# Side-chain replacements in a minibinder for an integron gene cassette protein

The target, a bacterial integron gene cassette protein: MKNLEPSVIRQRLIIEGHYGINADGKTIKYYLKELSKVLKMRIFSGPYSWPPDKWDNQDVPLYELNGFVAWTESGCHVYAWRKVKFFTSDIYSCKKFDVKKVVMFTKDFFKSKDLVHQEI

The starting design, a 63-residue minibinder: SDLRYKFQIDHMYRFYVMMAQRGGEPADVEQLLIDLYKLAKRHGDDEFARFVQRQLDEFRRRN

Here is the predicted structure of the unmutated complex.
Amino acid sequence: MKNLEPSVIRQRLIIEGHYGINADGKTIKYYLKELSKVLKMRIFSGPYSWPPDKWDNQDVPLYELNGFVAWTESGCHVYAWRKVKFFTSDIYSCKKFDVKKVVMFTKDFFKSKDLVHQEI
Amino acid sequence: SDLRYKFQIDHMYRFYVMMAQRGGEPADVEQLLIDLYKLAKRHGDDEFARFVQRQLDEFRRRN
């Protein structure tokens, strides 16, 4: 891909896989908080999750989990589908980060056996 | 490093809208609105900052 503006650092990473843990909104917030530490990113806003914590102990007809954290250098969105235990973690950053470190952390956190990633 | 204002505002606002429409944690909704206001003010987008302030005032009145 042609680098139209070399003076702007842009690093994008897409991670996905099936998770082997039980996950709820608190899990996603904790992942995002710990990911921020792993990447040494300053949190500007969040992390946030949906649905609210009060729904996590019941069957929710809509089975998605949403998570978001805004860093001063960009952010991360997490989506999960509870019925199939599938997740994505999408990172966009204006600061260089260690892809192998992020991928290893994410795999360990979610206990995923089939995790894949692509840097864009 | 500088974050692109429009990109950051869009992502934060979309998450706010989702929580507002579908029922998010009240503390999270309030904090995200506060942070949206801060970001808009930092970039001189006073029109959007005023809009966010109105949403925050309404949220606080109802919660």

The target site was largely a surface of strands rich in aromatic residues, including Tyr48, Trp50, Phe68, His77 and Tyr92. Its loops supplied Phe44, Ser45, Glu64 and Glu73. The binder faced it with two helices and their connecting loop.

All structures and outcomes here were predicted computationally, and none was tested experimentally. Each step was compared with the working design, the best one up to that point. Replacements always refer to the binder.

## 1. p.Arg22Tyr

Arg22, in the binder's connecting loop, lay against target Trp50 and formed a salt bridge with Glu64. Tyrosine was strongly disfavored by the calculation. The binder could no longer be placed reliably, perhaps because a neutral ring could not replace the charge pair.

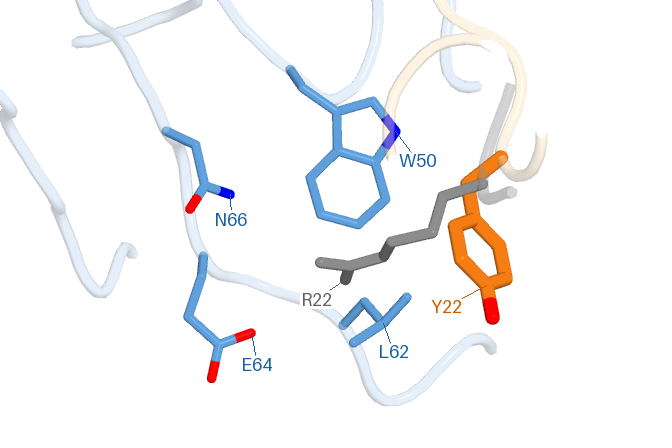
The site of p.Arg22Tyr, with the old side chain in gray, the new one in orange and target residues, including Trp50 and Glu64, in blue. Each close-up shows one of several predicted models, with close polar atoms joined by dashes; only those that persist from model to model count as bonds in the text.

## 2. p.Met12Gln and p.Phe15Met

In the first helix, Met12 touched target Phe44, Phe68 and Ala70, while Phe15 touched Tyr48, Ser49 and Asn66 through Phe68. The predicted effect was strongly negative, and the binder's position became uncertain. A polar amide probably suited Met12's hydrophobic surroundings poorly, although either replacement could have contributed.

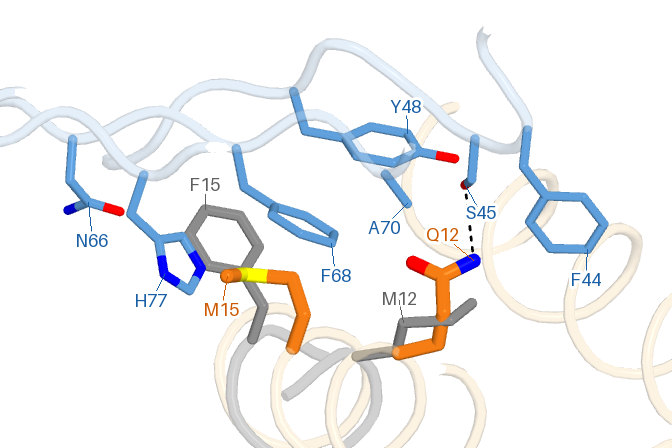
Replacements p.Met12Gln and p.Phe15Met near target Phe44, Tyr48, Phe68 and Ala70.

## 3. p.Leu3Ala and p.Arg22Ser

Leu3, in the first helix, had no lasting contact with the target, whereas Arg22 met target Trp50 and Glu64. The calculation heavily disfavored this pair and gave no dependable complex. Serine, like tyrosine, removed the positive charge beside Glu64, a plausible cause that could not be separated from the change at Leu3.

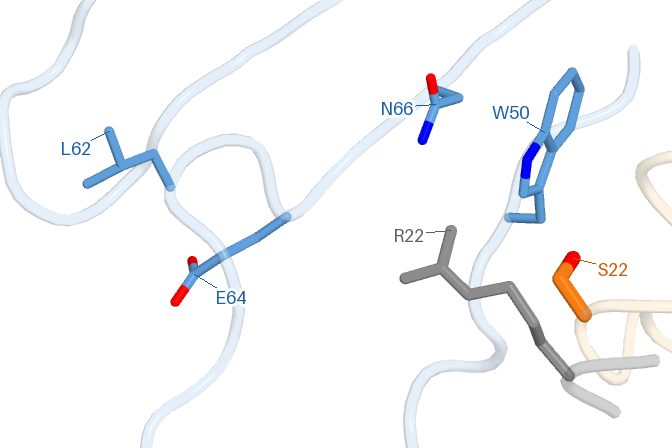
Replacement p.Arg22Ser beside target Trp50 and Glu64.

## 4. p.Gly24Arg and p.Glu25Asn

In the connecting loop, Gly24 grazed target Trp50 and Pro52, and Glu25 sat near the similarly charged Asp53. Together the replacements had a large negative predicted effect, leaving the docking unresolved. Any relief of charge repulsion may have been outweighed by losing a flexible glycine.

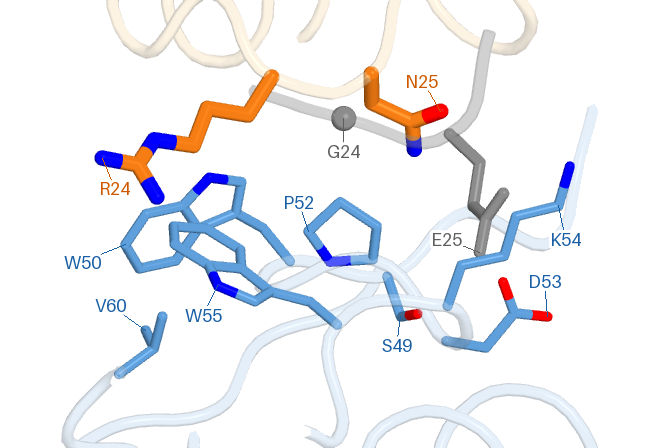
Replacements p.Gly24Arg and p.Glu25Asn near target Trp50, Pro52 and Asp53.

## 5. p.Glu25Gln and p.Leu39Arg

Glu25 lay near target Asp53, and Leu39, in the second helix, rested on target Phe44. This combination was strongly disfavored, with no trustworthy binding mode. Putting a charge into the hydrophobic contact with Phe44 seemed the likelier problem, though neither replacement was tried alone.

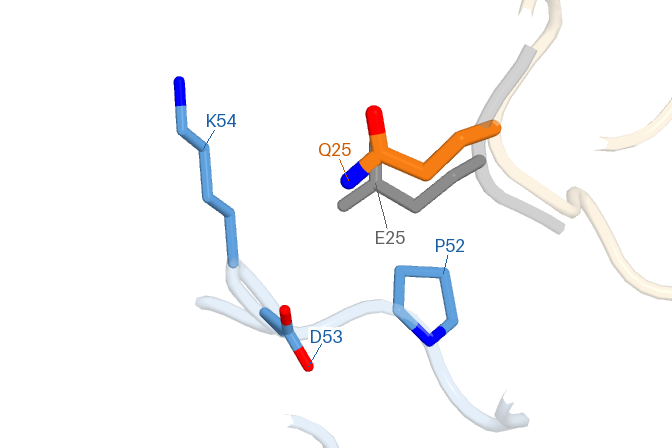
Replacement p.Glu25Gln beside target Pro52, Asp53 and Lys54.

## 6. p.Gly23Ala

The backbone of loop residue Gly23 formed a hydrogen bond with target Trp50. Adding a methyl group had a sharply negative predicted effect, and the model lost confidence in the complex. Glycine can adopt backbone angles that strain other residues, and this turn may have needed them.

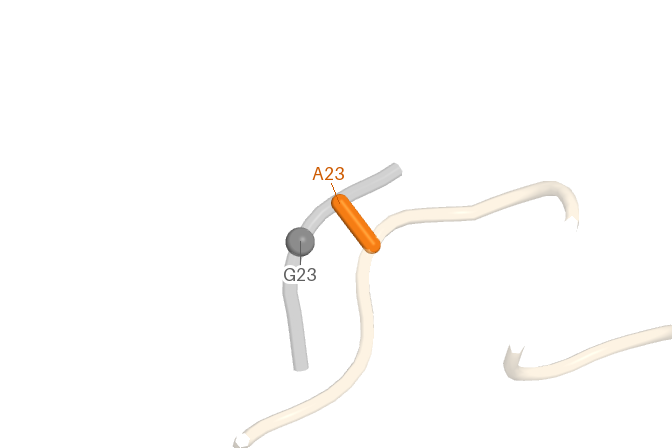
Replacement p.Gly23Ala, with no target residue close enough to be drawn.

## 7. p.Met12Phe and p.Met18Tyr

Met12 nestled against target Phe44, Phe68 and Ala70, and Met18, farther along the first helix, touched Trp50 and Asn66. The two aromatic replacements were heavily disfavored by the calculation. No reliable arrangement emerged, possibly because one or both rigid rings could not fit where flexible methionine had.

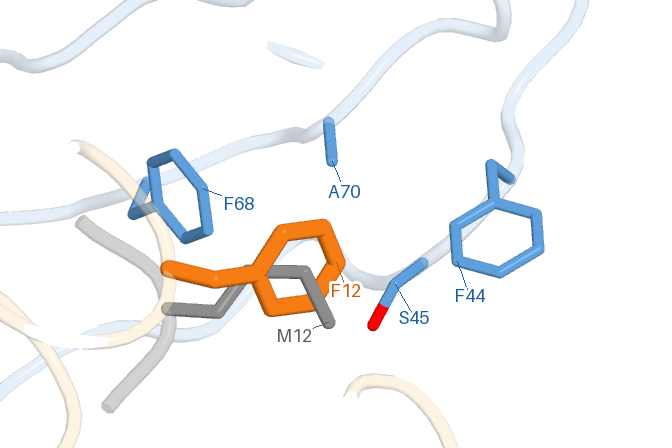
Replacement p.Met12Phe among target Phe44, Phe68 and Ala70.

## 8. p.Gly23Phe

Gly23, whose backbone bonded to target Trp50, received a large aromatic side chain. The predicted effect was strongly negative, and the binder's placement was doubtful. Since a small and a large side chain had similar outcomes, the loop's backbone probably depended on glycine itself.

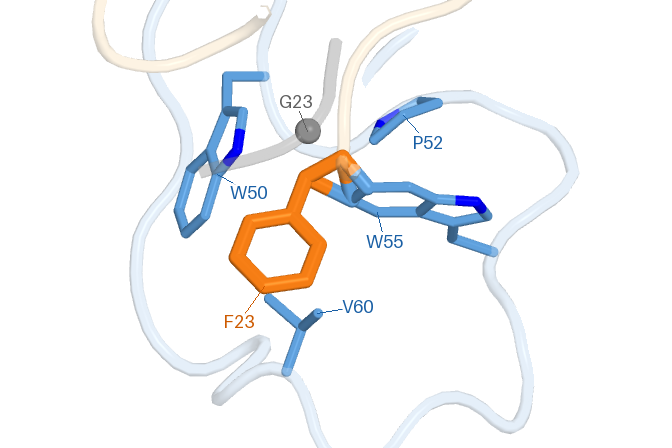
Replacement p.Gly23Phe near target Trp50, Pro52 and Trp55.

## 9. p.Ser1Phe and p.Leu32Gly

The binder's terminal Ser1 only brushed target Glu73. Leu32, in the second helix, leaned on target Tyr48 and hydrogen-bonded to it through the backbone. The calculation disfavored the pair by a wide margin and yielded no convincing complex. Glycine removed a hydrophobic side chain and may have loosened the helix, while the role of Phe1 remained unknown.

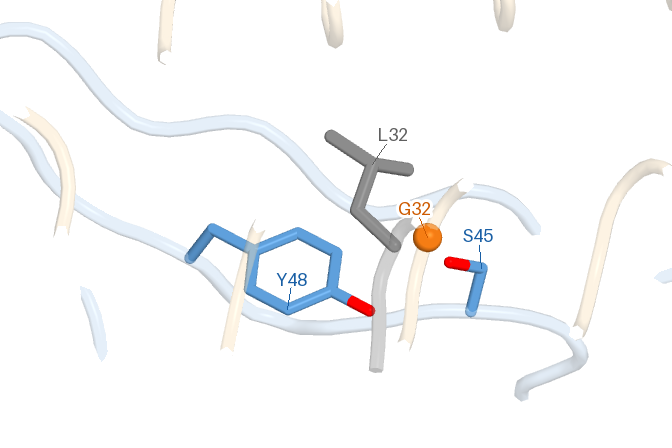
Replacement p.Leu32Gly beside target Ser45 and Tyr48.

## 10. p.His11Gln

His11, in the first helix, lay against target His77. Glutamine was favored by the calculation, and this variant became the working design. Gln11 kept the His77 contact and also reached Phe68. Its flexible, polar side chain may have fitted between these rings more easily than histidine did.

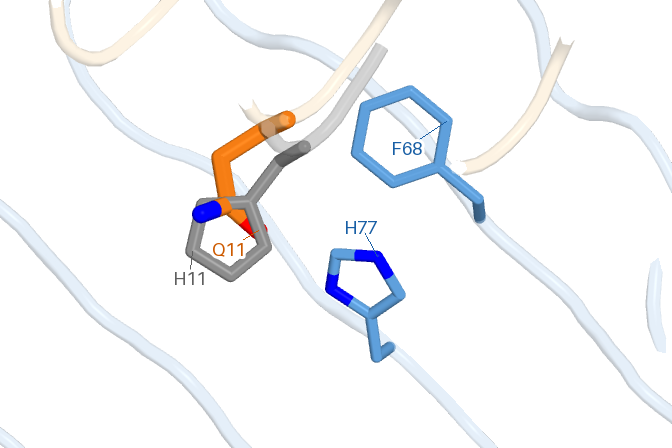
Replacement p.His11Gln beside target Phe68 and His77.

## 11. p.Phe7Tyr and p.Leu39Met

Phe7, in the first helix, rested on target Tyr92, and Leu39 on target Phe44. The predicted effect was positive, so both replacements entered the working design.

Tyr7 and Met39 kept the same partners. Elsewhere, binder Gln8 gained packing and a hydrogen bond with Tyr92, Gln11 exchanged its packing on His77 for a hydrogen bond, and Phe15 lost touch with Ser49. These conservative changes may have let the first helix settle differently, but neither could be credited alone.

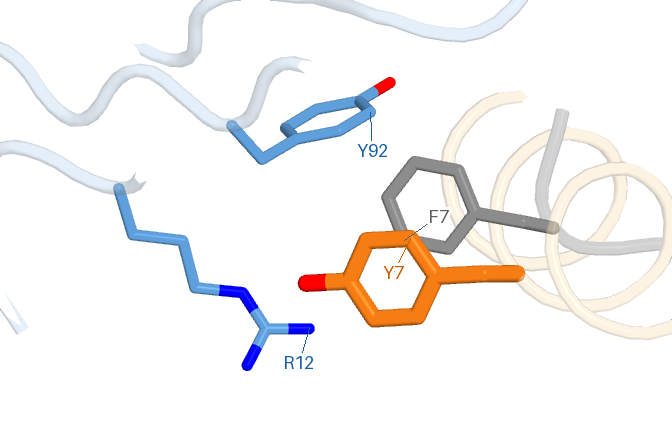
Replacement p.Phe7Tyr near target Arg12 and Tyr92.

## 12. p.Phe15Val and p.Met18Gln

Phe15 covered target Tyr48, Asn66, Gly67 and Phe68, while Met18 touched Trp50 and Asn66. The calculation favored this pair, and both were carried forward in the working design.

Val15 contacted Trp50 and Phe68, Gln18 lay on Trp50, and binder Met19 now reached Tyr48 and Trp50. Meanwhile Gln11 left Phe68, and Trp50 lost its packing with Arg22 and its hydrogen bond with Gly23. A compact valine may have made room for Met19, although Gln18's share was unresolved. The Gly23 hydrogen bond itself thus appeared dispensable.

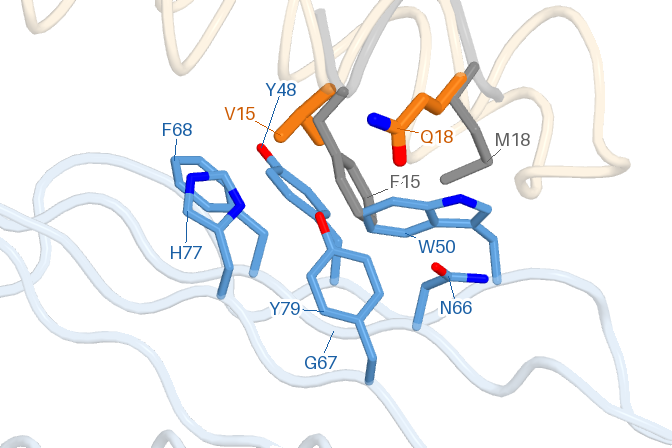
Replacements p.Phe15Val and p.Met18Gln near target Tyr48, Trp50, Asn66 and Phe68.

## 13. p.Gln8Asp and p.Glu25Asp

Gln8, in the first helix, hydrogen-bonded to the target backbone at Trp71, Thr72 and Ser74 and to Tyr92, and lay against Glu73 and Tyr92. Glu25 now only skimmed target Pro52. The pair had a large negative predicted effect.

Asp8 merely grazed Ser74, Asp25 made no lasting contact, and binder Gln11 left Tyr92. Trp50 gained a hydrogen bond from Gln18 and packing from Arg22, evidently without compensating. Aspartate at position 8 was probably too short, and it lacked the amide that donates hydrogen bonds.

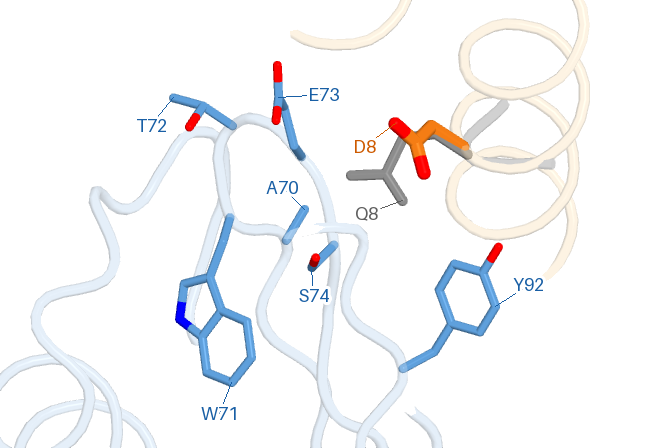
Replacement p.Gln8Asp near target Trp71, Thr72, Ser74 and Tyr92.

## 14. p.Tyr7Phe and p.Gln18Tyr

Tyr7 sat on target Tyr92, and Gln18 on target Trp50. Restoring phenylalanine while introducing tyrosine was strongly disfavored. Both new residues kept those partners and binder Arg22 gained target Val60, so the contacts did not explain the decline. Tyr18 had also appeared in step 7, which cast suspicion on it without isolating it.

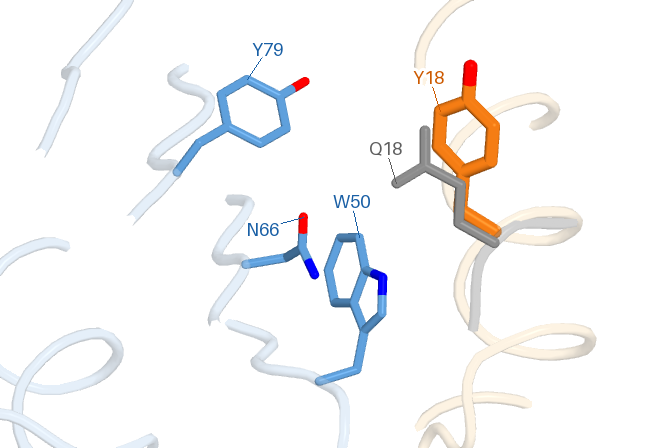
Replacement p.Gln18Tyr near target Trp50, Asn66 and Tyr79.

## 15. p.Asp2Leu and p.Arg22Lys

Asp2, near the binder's N terminus, lay close to the like charge of target Glu73, and Arg22 paired with target Glu64. The predicted effect was essentially neutral, and the working design was retained. Leu2 made no lasting contact, while Lys22 preserved the salt bridge and touched Trp50. Alongside the tyrosine and serine results, this suggested that position 22 needed a long, positively charged side chain.

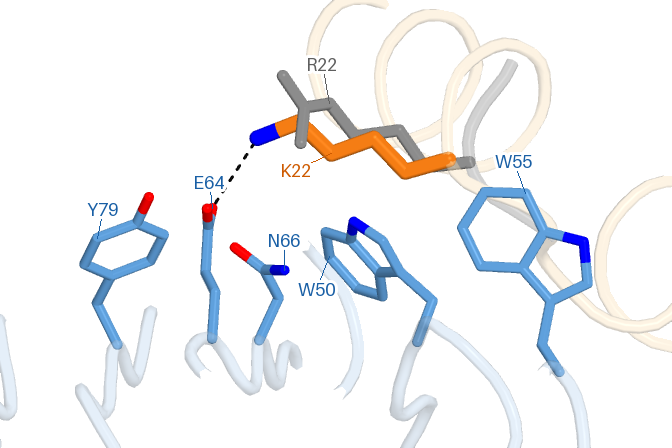
Replacement p.Arg22Lys near target Trp50 and Glu64.

## 16. p.Tyr7Leu and p.Leu32Arg

Tyr7 contacted target Tyr92, and Leu32 contacted target Tyr48. The calculation strongly disfavored the pair and could not position the binder with confidence. Losing the ring at position 7, placing a charge in the hydrophobic contact at position 32, or both could have been responsible.

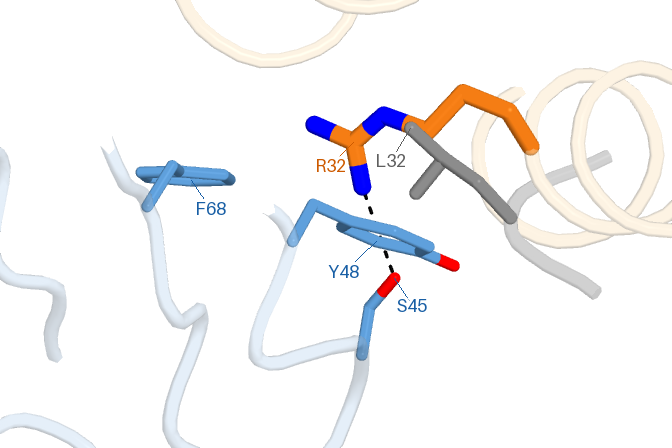
Replacement p.Leu32Arg near target Ser45, Tyr48 and Phe68.

## 17. p.Gln8Thr

Gln8 tied the first helix to Tyr92 and to the target backbone at Trp71, Thr72 and Ser74. With threonine, the predicted effect was strongly negative. Thr8 touched only Glu73, the hydrogen bonds disappeared, and binder Gln11 again left Tyr92. This single replacement supported the inference from step 13 that glutamine's reach and amide group mattered here.

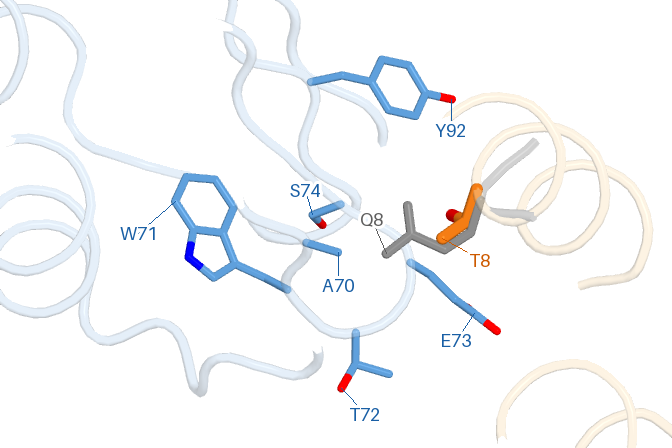
Replacement p.Gln8Thr near target Trp71, Glu73, Ser74 and Tyr92.

## What the predictions favored for this target

The best design overall came from step 12 and carried p.Phe7Tyr, p.His11Gln, p.Phe15Val, p.Met18Gln and p.Leu39Met. It was strongly favored over the start, with a confidently predicted interface.

The final sequence: SDLRYKYQIDQMYRVYVQMAQRGGEPADVEQLLIDLYKMAKRHGDDEFARFVQRQLDEFRRRN

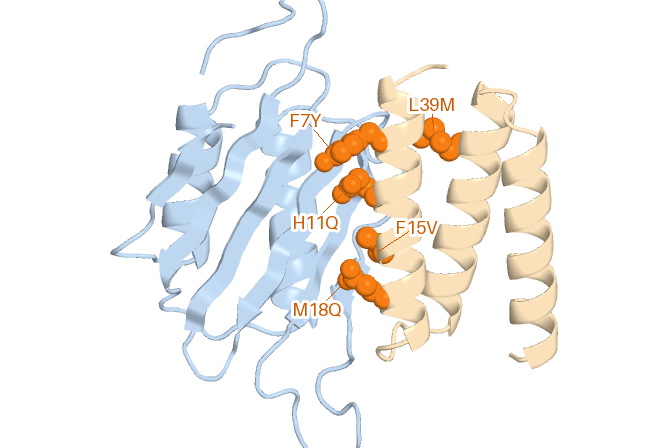
The final complex, with the target in pale blue, the binder in pale orange and side chains that differ from the start as orange spheres.

The predictions favored polar side chains with reach along the first helix. The clearest cases were Gln8, bonding to Tyr92 and the target backbone around Trp71, and Gln11, bonding to target His77. Position 22 appeared to need arginine or lysine opposite target Glu64. Binder Arg4 paired with target Glu73, and binder Asp35 bonded to Ser45 and Tyr48, but neither was varied.

Against the target's aromatic surface, the favored design placed Tyr7 on Tyr92, Met12 among Phe44, Phe68 and Ala70, and Val15 on Trp50 and Phe68. Binder Gln18 and Met19 covered Trp50, Met19 and Leu32 met Tyr48, and Met39 met Phe44. Apart from Tyr7, these were compact or flexible side chains without rings.

The predictions argued most directly against shortening Gln8, removing the charge at position 22 or replacing Gly23. On the weaker evidence of paired replacements, they also argued against glutamine or phenylalanine at 12, tyrosine at 18, glycine at 32 and arginine at 32 or 39.